User: The target is the YXWGXW repeat-containing protein from Calditrichota.

Target sequence: MKKLSFYIVALIFLSGAFMPARAQIVVKTKPLRPRVVVIKPAQPGSNYVWIAGHWVVKNHRYVWKKGRWVKARPHQKWLNGHWKKNRRGWVWVPGRWMKI

Starting binder: SENDPVYSPEEIDALASLVVSKLIALKAEGDPEATSVTVQLLLKKNPKDLEEAIRRVKAKLEAAGYDLSDVTVEVEDDKETNTYSIFFILPQ

Co-folded model of the target and the binder:
Amino acid sequence: MKKLSFYIVALIFLSGAFMPARAQIVVKTKPLRPRVVVIKPAQPGSNYVWIAGHWVVKNHRYVWKKGRWVKARPHQKWLNGHWKKNRRGWVWVPGRWMKI
Amino acid sequence: SENDPVYSPEEIDALASLVVSKLIALKAEGDPEATSVTVQLLLKKNPKDLEEAIRRVKAKLEAAGYDLSDVTVEVEDDKETNTYSIFFILPQ
Repeated sequence: MKKLSFYIVALIFLSGAFMPARAQIVVKTKPLRPRVVVIKPAQPGSNYVWIAGHWVVKNHRYVWKKGRWVKARPHQKWLNGHWKKNRRGWVWVPGRWMKI
Repeated sequence: SENDPVYSPEEIDALASLVVSKLIALKAEGDPEATSVTVQLLLKKNPKDLEEAIRRVKAKLEAAGYDLSDVTVEVEDDKETNTYSIFFILPQ
């Protein structure tokens, strides 16, 4: 029991794939990025939502991802991510869908 | 199949003017946390509208005193939404 349970727990923690939503790092200063303004005369349809440019963590670094349209989720709205300051520096809080 | 322009010349000109206005405003703000300023223009996918938008933005930037060698233009084709994203980039 204990031996098998340890292996399952260790695999989950080691793979990271089982817990992707918490891939965050703390940085002393927010990374530099282009200042981006978006002009969107071509909305693809009412079932699409604009996701603004945002940060993702790759190889222990923040990497910028450009804004894009994605399909809307029924009865949910998209909330963009943002930087949050704590006593150790800055962490990016990823965007999320919110039930409405 | 339909390569006819989607936007009138007046619409493309207005969009080009808006792009340039936003680029100038971003440059004037001077964000020390940014290395460049970018305006992303999303158009319905059409090659003639794409080329005309780029041509007009570049002409308006040059008329406003910008060195075109500092202007970077990148284009993304979004096949799912049938749009072009055109990125107009100036160094800060």

Expert: All structures and binding outcomes here are computed predictions, and none is measured.

User: What's the verdict on p.Leu18Glu, p.Glu29Trp, p.Ser36Trp and p.Gln40Ile in the binder? Leu18 and Glu29 in helix 1 meet target Ile39 and Arg35, while loop Ser36 and strand 1's Gln40 bond to the target's backbone.

Expert: Unfavourable, with weaker predicted binding, so the starting binder remains the reference. No reliable pose emerges, though glutamate probably suits the target's nonpolar Ile39 poorly.

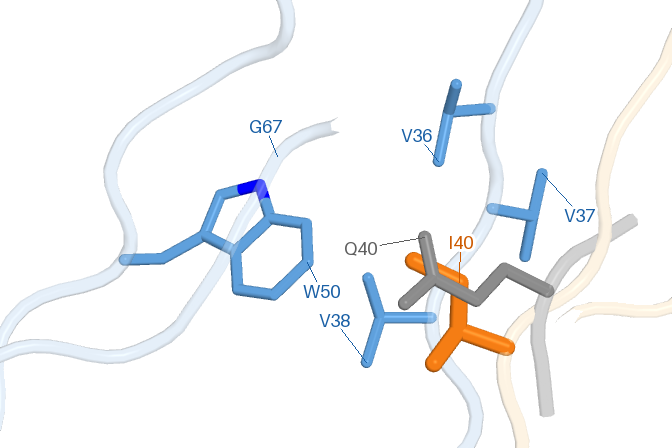
Binder p.Gln40Ile near target Val38 and Trp50, with the old side chain gray, the new one orange and target residues blue. In every panel, a dashed line is a polar contact in that particular model; the text follows the consensus of the predictions, so the two can differ.

User: If I introduce p.Lys22Met, p.Val37Asp, p.Thr38Leu and p.Thr81Phe, does binding go down? Helical Lys22 touches target Val37, the binder's strand residues Val37 and Thr38 adjoin target Arg35, and loop Thr81 meets target Pro44 and Tyr48.

Expert: Yes, it is predicted to drop. The mutant's placement is uncertain, and no single change can be blamed.

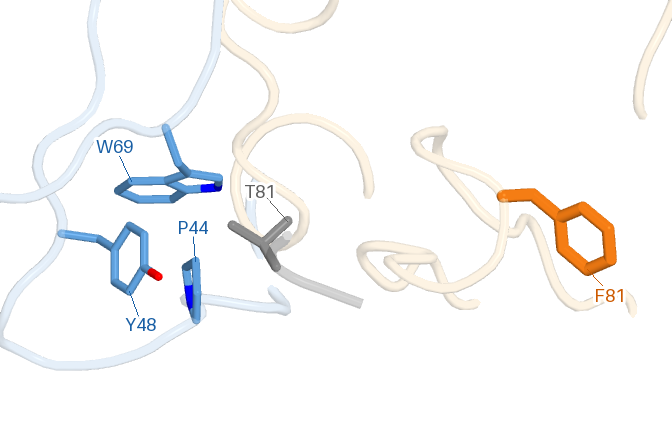
Binder p.Thr81Phe, laid onto the earlier pose, near target Pro44, Tyr48 and Trp69.

User: What's the effect of p.Glu74Arg? Glu74, in strand 2, forms a salt bridge with target Lys66.

Expert: Negative, in the prediction. There is no dependable pose, but reversing the charge likely turns attraction to that lysine into repulsion.

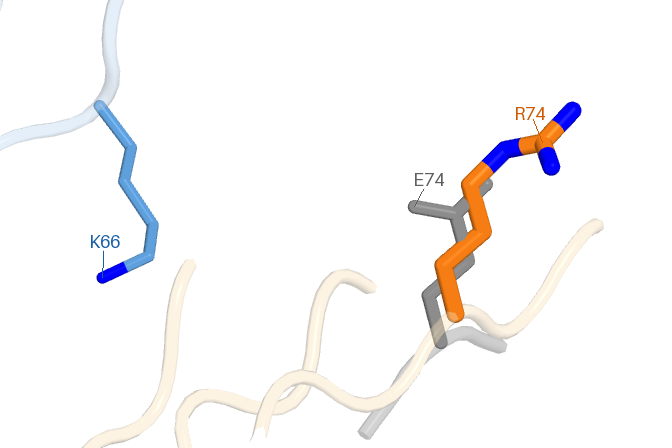
Binder p.Glu74Arg beside target Lys66.

User: What's the verdict on p.Ala34Ser, p.Ser36Gln, p.Gln40Leu and p.Phe87Tyr? Loop residues Ala34 and Ser36 lie by target Arg35, Gln40 rests on target Val38, and strand 3's Phe87 on target Lys66.

Expert: Unfavourable: modelled binding weakens. Without a trustworthy pose, the cause stays open.

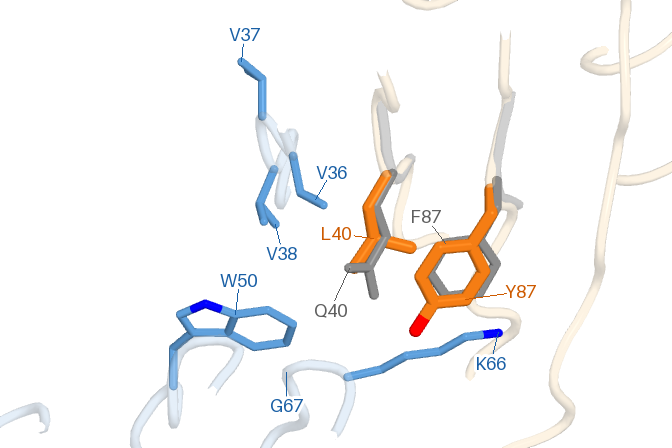
Binder p.Gln40Leu and p.Phe87Tyr near target Val38, Trp50 and Lys66.

User: Does binding go down with p.Ser36Asn? Ser36 shares a backbone hydrogen bond with target Arg35.

Expert: No, predicted binding rises greatly, and this mutant becomes the reference. Asn36 keeps that bond and rests against target Pro34. Binder Asp31 gains a salt bridge to target Arg33, which binder Thr35 now touches, and binder Glu80 hydrogen-bonds to target Tyr48. Asparagine may favour a loop shape that fits the target better.

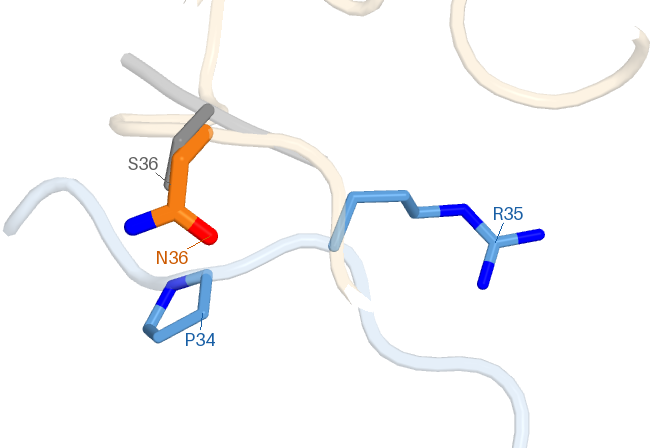
Binder p.Ser36Asn beside target Pro34 and Arg35.

User: What's the effect of p.Thr35Ser with p.Thr81Met? Loop Thr35 touches target Leu32 and Arg33, bonding to the latter's backbone, and Thr81 sits on target Pro44, Tyr48 and Trp69.

Expert: Positive, as computed, so both enter the reference. Ser35 keeps the hydrogen bonds and Met81 the same partners, while binder Glu80 loses target Tyr48 and binder Leu42 loses target Trp69. These contacts don't explain the gain.

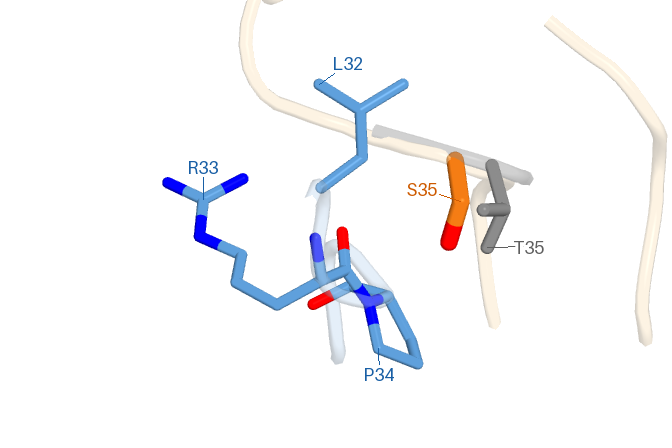
Binder p.Thr35Ser beside target Leu32, Arg33 and Pro34.

User: What's the verdict on p.Asp31Glu, p.Ala34Ile, p.Glu76Ala and p.Asp78Ala? Loop Asp31 pairs with target Arg33, which Ala34 grazes. In strand 2, Glu76 pairs with target Lys66 and Asp78 brushes target Arg68.

Expert: Very unfavourable, with much weaker predicted binding and no settled pose. Removing acids that face a positively charged surface plausibly contributes.

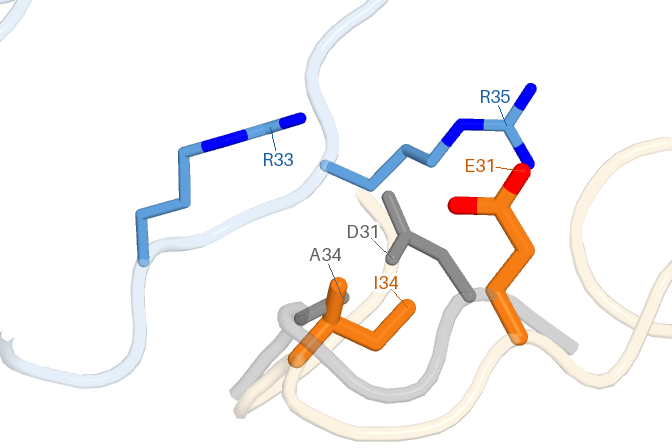
Binder p.Ala34Ile and p.Asp31Glu near target Arg33 and Arg35.

User: If I introduce p.Asn36Lys and p.Phe87Tyr, does binding go down? Asn36 contacts target Pro34 and Arg35, and Phe87 leans on target Lys66.

Expert: Yes, computed binding drops sharply, leaving the pose unresolved. The new lysine may be repelled by the target's arginines, but the tyrosine could also matter.

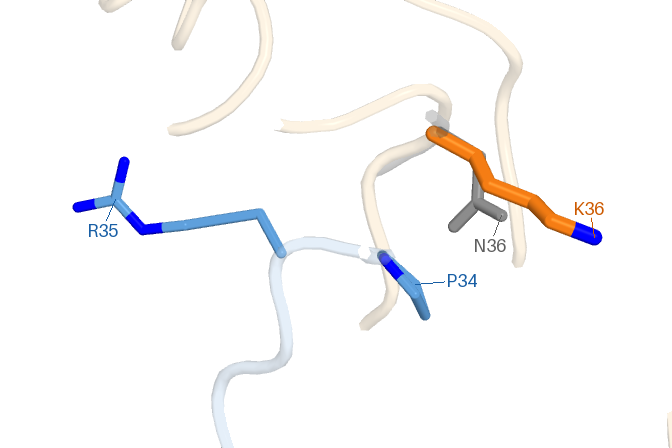
Binder p.Asn36Lys beside target Pro34 and Arg35.

User: What does p.Thr38Glu do? Thr38 touches target Val36 and pairs its backbone with target Arg35 and Val37.

Expert: Negative, by prediction. Glu38 keeps those contacts and adds a salt bridge to target Lys66, but binder Glu76 loses its own, and binder Ser35 loses a bond to target Arg33. The new bridge seems merely to replace an old one, at a cost to the loop.

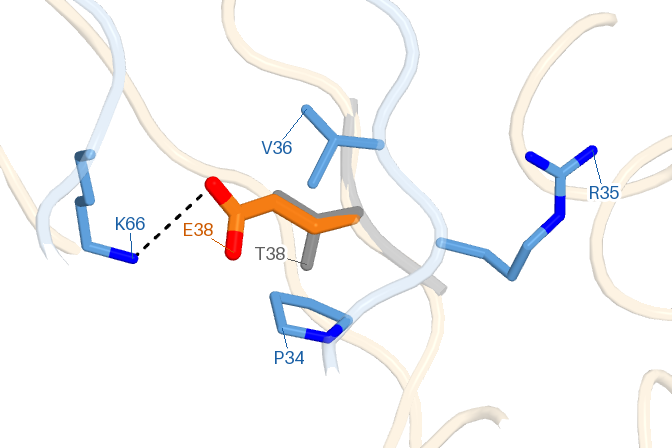
Binder p.Thr38Glu near target Val36 and Lys66.

User: What's the verdict on p.Val19Phe, p.Glu33Gly, p.Ser35Met and p.Val37Gly? Loop Glu33 and Ser35 bond to target Arg33, while the binder's helical Val19 and strand Val37 skim target Ile39 and Arg35.

Expert: Strongly unfavourable for modelled binding. The binder docks differently, with Phe19 on target Ala23, Met35 on target Lys28 and Pro31, and Gly37 bonded to target Val26. The glycines may loosen the loop and strand that set the original alignment.

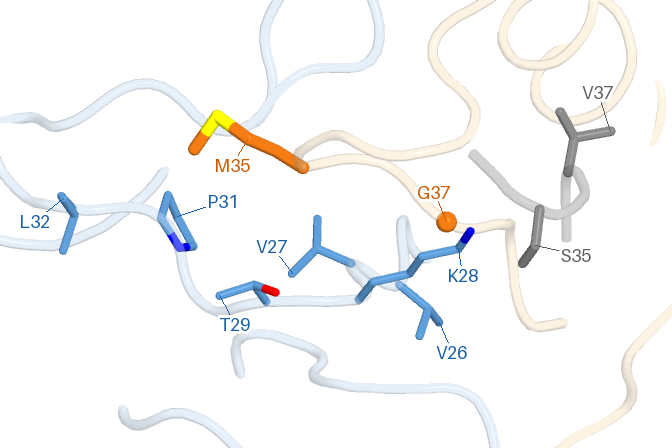
Binder p.Ser35Met and p.Val37Gly near target Val26, Lys28 and Pro31, with the old binder laid onto the new pose.

User: Does binding fall with p.Glu29Asp, p.Gln40Glu, p.Leu41Ile and p.Glu74Asp? Glu29 and Glu74 pair with target Arg35 and Lys66. Gln40 touches target Val38 and Trp50 and bonds to target Gly67, and neighbouring Leu41 covers target Ile39 and Pro41.

Expert: Yes, it is expected to fall steeply. No clear pose is found, though the shorter aspartates may struggle to reach their partners.

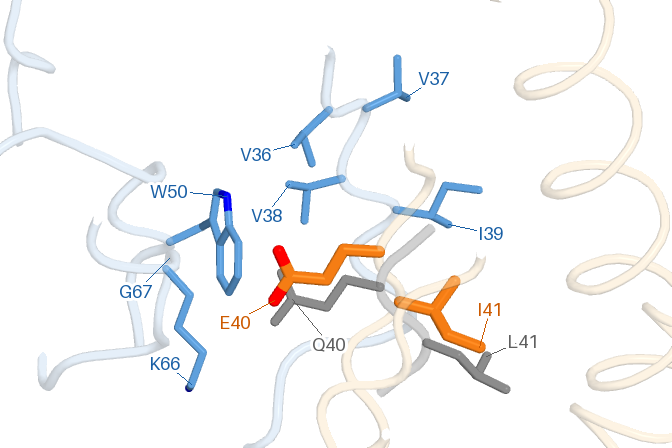
Binder p.Gln40Glu and p.Leu41Ile near target Val38, Ile39, Trp50 and Gly67.

User: What's the effect of p.Leu26Ala, p.Glu29Met, p.Gln40Asp and p.Glu80Lys? Helical Leu26 lies on target Arg35 and Val37, Glu29 and Gln40 are as just described, and loop Glu80 grazes target Tyr48 and Lys71.

Expert: Strongly negative, as predicted. Ala26 hardly reaches the target, Met29 touches target Arg35 without a salt bridge, and Asp40 loses target Trp50 and Gly67. Binder Leu42 also leaves target Lys40 and Trp50. Strand pairing survives, which suggests it needs side-chain support.

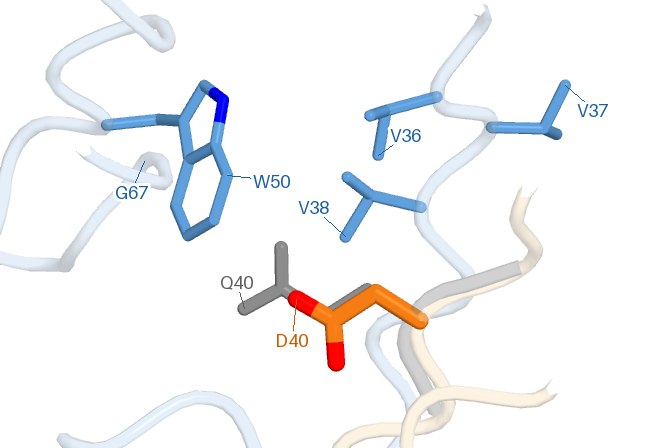
Binder p.Gln40Asp near target Val38, Trp50 and Gly67.

User: What's the verdict on p.Gln40Ser, p.Asp78Glu, p.Glu80Asn and p.Met81Trp? Gln40 reaches target Trp50 and Gly67, both acids make only glancing contact, and Met81 covers target Pro44, Tyr48 and Trp69.

Expert: Unfavourable, with far weaker computed binding. Trp81 keeps the same partners, but Glu78 and Asn80 hold nothing steadily. Ser40 loses target Trp50 and Gly67, and binder Leu42 again leaves that tryptophan. Shortening Gln40 is a likely contributor, though it isn't isolated.

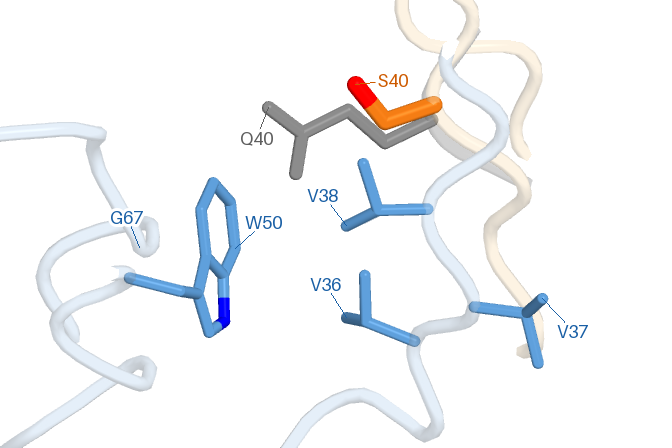
Binder p.Gln40Ser near target Val38, Trp50 and Gly67.

User: So if I introduce p.Thr83Gln, does binding go down? Thr83, in strand 3, has no lasting target contact.

Expert: No, predicted binding holds about steady, and the reference stays. Gln83 hydrogen-bonds to target Trp69, which binder Leu42 regains, but binder Leu41 loses target Pro41. These may cancel out.

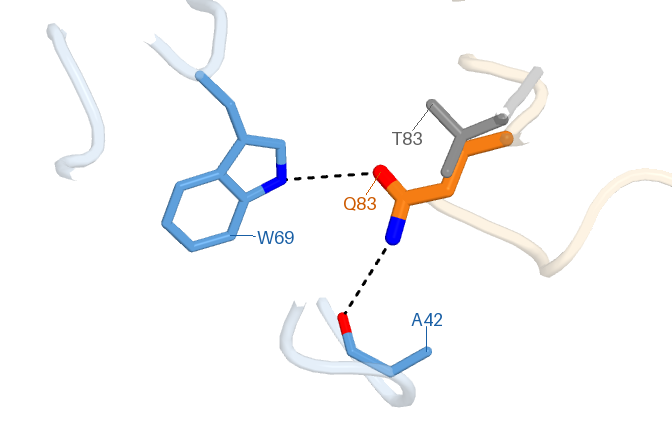
Binder p.Thr83Gln near target Ala42 and Trp69.

User: What's the effect of p.Asn36Glu with p.Thr38Arg? Asn36 and Thr38 rest on target Pro34 and Val36, and both bond to the target's backbone.

Expert: Very negative in the prediction, with no convincing pose. Arg38 would put positive charge near target Lys66, and losing the asparagine may unsettle the binder's loop.

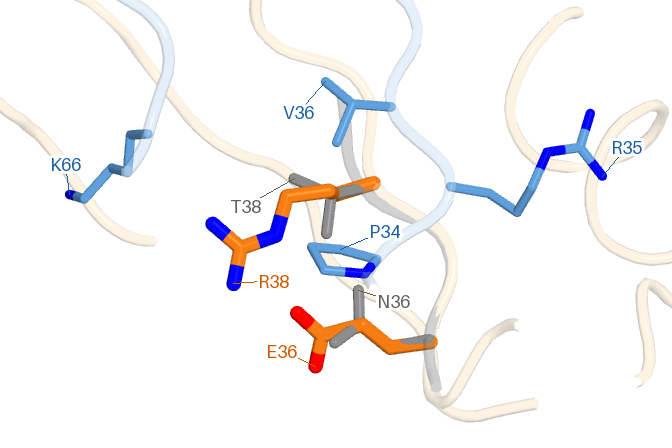
Binder p.Thr38Arg and p.Asn36Glu near target Pro34, Arg35, Val36 and Lys66.

User: What's the verdict on p.Leu26Ile, p.Thr38Glu, p.Met81Thr and p.Thr83Gln? Leu26 and Thr38 contact the target strand from Arg35 to Val37, Met81 covers target Pro44, Tyr48 and Trp69, and Thr83 has no steady partner.

Expert: Favourable: modelled binding improves, and all four join the reference. Ile26 and Thr81 keep the same partners, Glu38 pairs with target Lys66, and Gln83 bonds to target Trp69 and the Ala42 backbone. Binder Glu80 gains target Tyr48 and a salt bridge to target Lys71, although binder Asn36, Leu41 and Glu76 lose target Pro34, Pro41 and Lys66, respectively. Neither Glu38 nor Gln83 helps alone, so the benefit may depend on the combination.

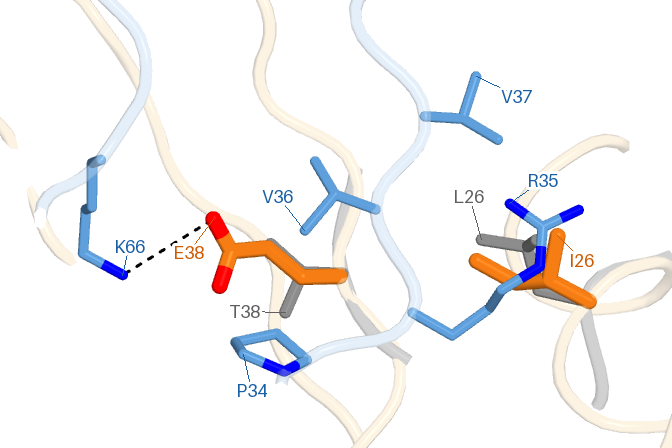
Binder p.Thr38Glu and p.Leu26Ile near target Arg35, Val36, Val37 and Lys66.

User: Does binding go down with p.Ala34Ser and p.Asn36Gly? Ala34 now rests on target Arg35, and Asn36 bonds to that residue's backbone.

Expert: Yes, predicted binding drops. Gly36 keeps the bond, but Ser34 only skims the target, and binder Leu42 and Glu80 lose target Lys40 and Lys71. A floppier loop may be responsible.

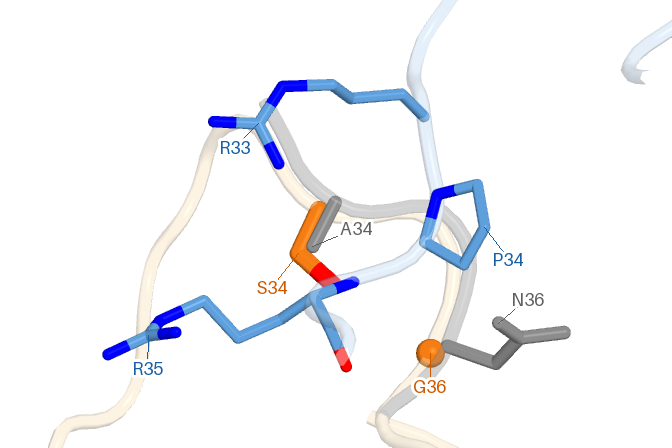
Binder p.Ala34Ser and p.Asn36Gly beside target Arg33, Pro34 and Arg35.

User: What's the effect of p.Glu33Gly with p.Glu80Asp? Glu33 shares a backbone bond with target Arg33, and Glu80 holds target Tyr48 and Lys71.

Expert: Neutral, as computed, so neither is kept. Gly33 preserves the bond, which needs no side chain. Asp80 bonds to target Tyr48 through its own backbone and gives up the salt bridge, which appears dispensable.

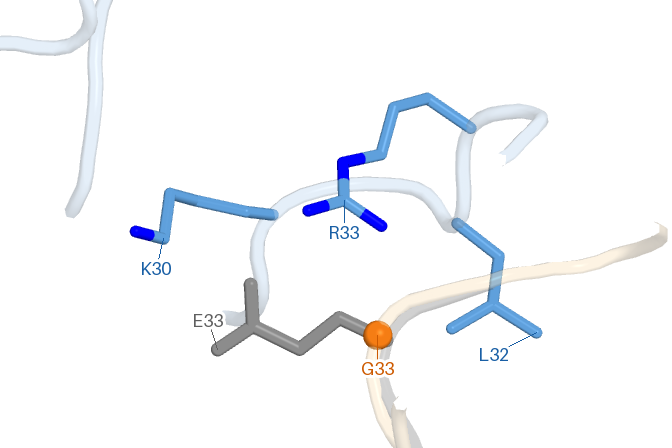
Binder p.Glu33Gly near target Lys30, Leu32 and Arg33.

User: What's the verdict on p.Leu43Gln? Leu43, in strand 1, only brushes target Pro41.

Expert: Highly unfavourable, with much weaker predicted binding. The pose shifts, Gln43 meets target Pro44, and binder Ser35 leaves target Leu32. The leucine may hold the binder's strand in place in a way polar glutamine cannot.

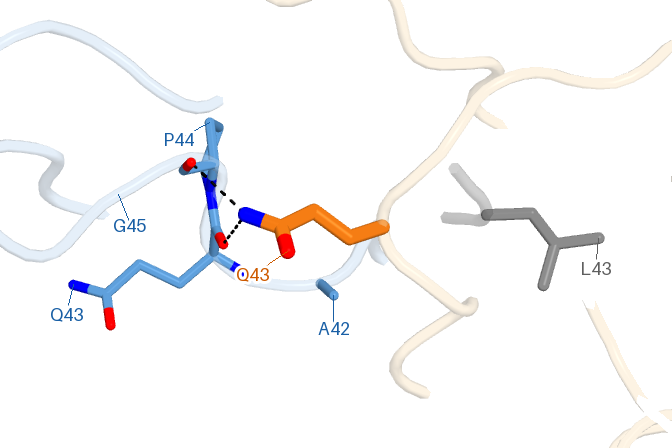
Binder p.Leu43Gln near target Ala42 and Pro44, with the old binder laid onto the new pose.

User: Which design comes out best?

Expert: The current reference, predicted to bind far better than the start. It carries p.Leu26Ile, p.Thr35Ser, p.Ser36Asn, p.Thr38Glu and p.Thr83Gln, with position 81 back to threonine.

Final binder: SENDPVYSPEEIDALASLVVSKLIAIKAEGDPEASNVEVQLLLKKNPKDLEEAIRRVKAKLEAAGYDLSDVTVEVEDDKETNQYSIFFILPQ

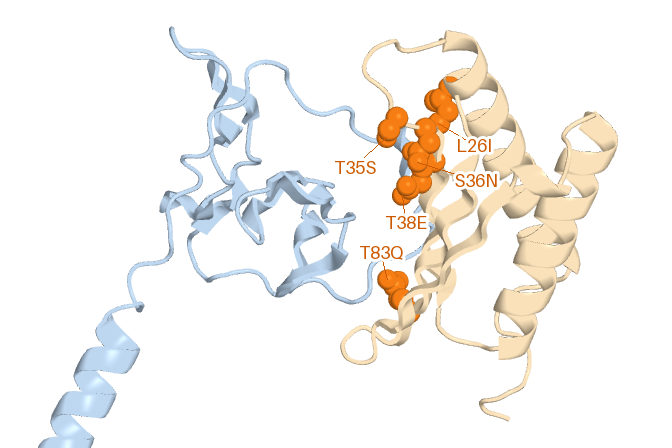
The final complex, with the target pale blue, the binder pale orange and side chains that differ from the start as orange spheres.

User: What does this target want from a binder?

Expert: The predictions favour backbone pairing of binder positions 36, 38, 40 and 42 with target Arg35, Val37 and Ile39, backed by nonpolar side chains at binder 15, 18, 26, 39, 41 and 42. Asparagine at 36 is the clearest single gain, and glutamine at 40 reaches target Trp50 and Gly67 where shorter residues don't.

Acids at binder 29 and 31 suit target Arg35 and Arg33, and binder Glu74 suits target Lys66. Threonine or methionine at 81 covers target Pro44, Tyr48 and Trp69, while binder Glu38 and Gln83 are favoured only in combination with other changes.

The predictions argue against positive charge facing target Lys66 and against glutamine in place of binder Leu43. Less certainly, since those changes come in groups, they also disfavour shortening binder Gln40 or replacing Asn36.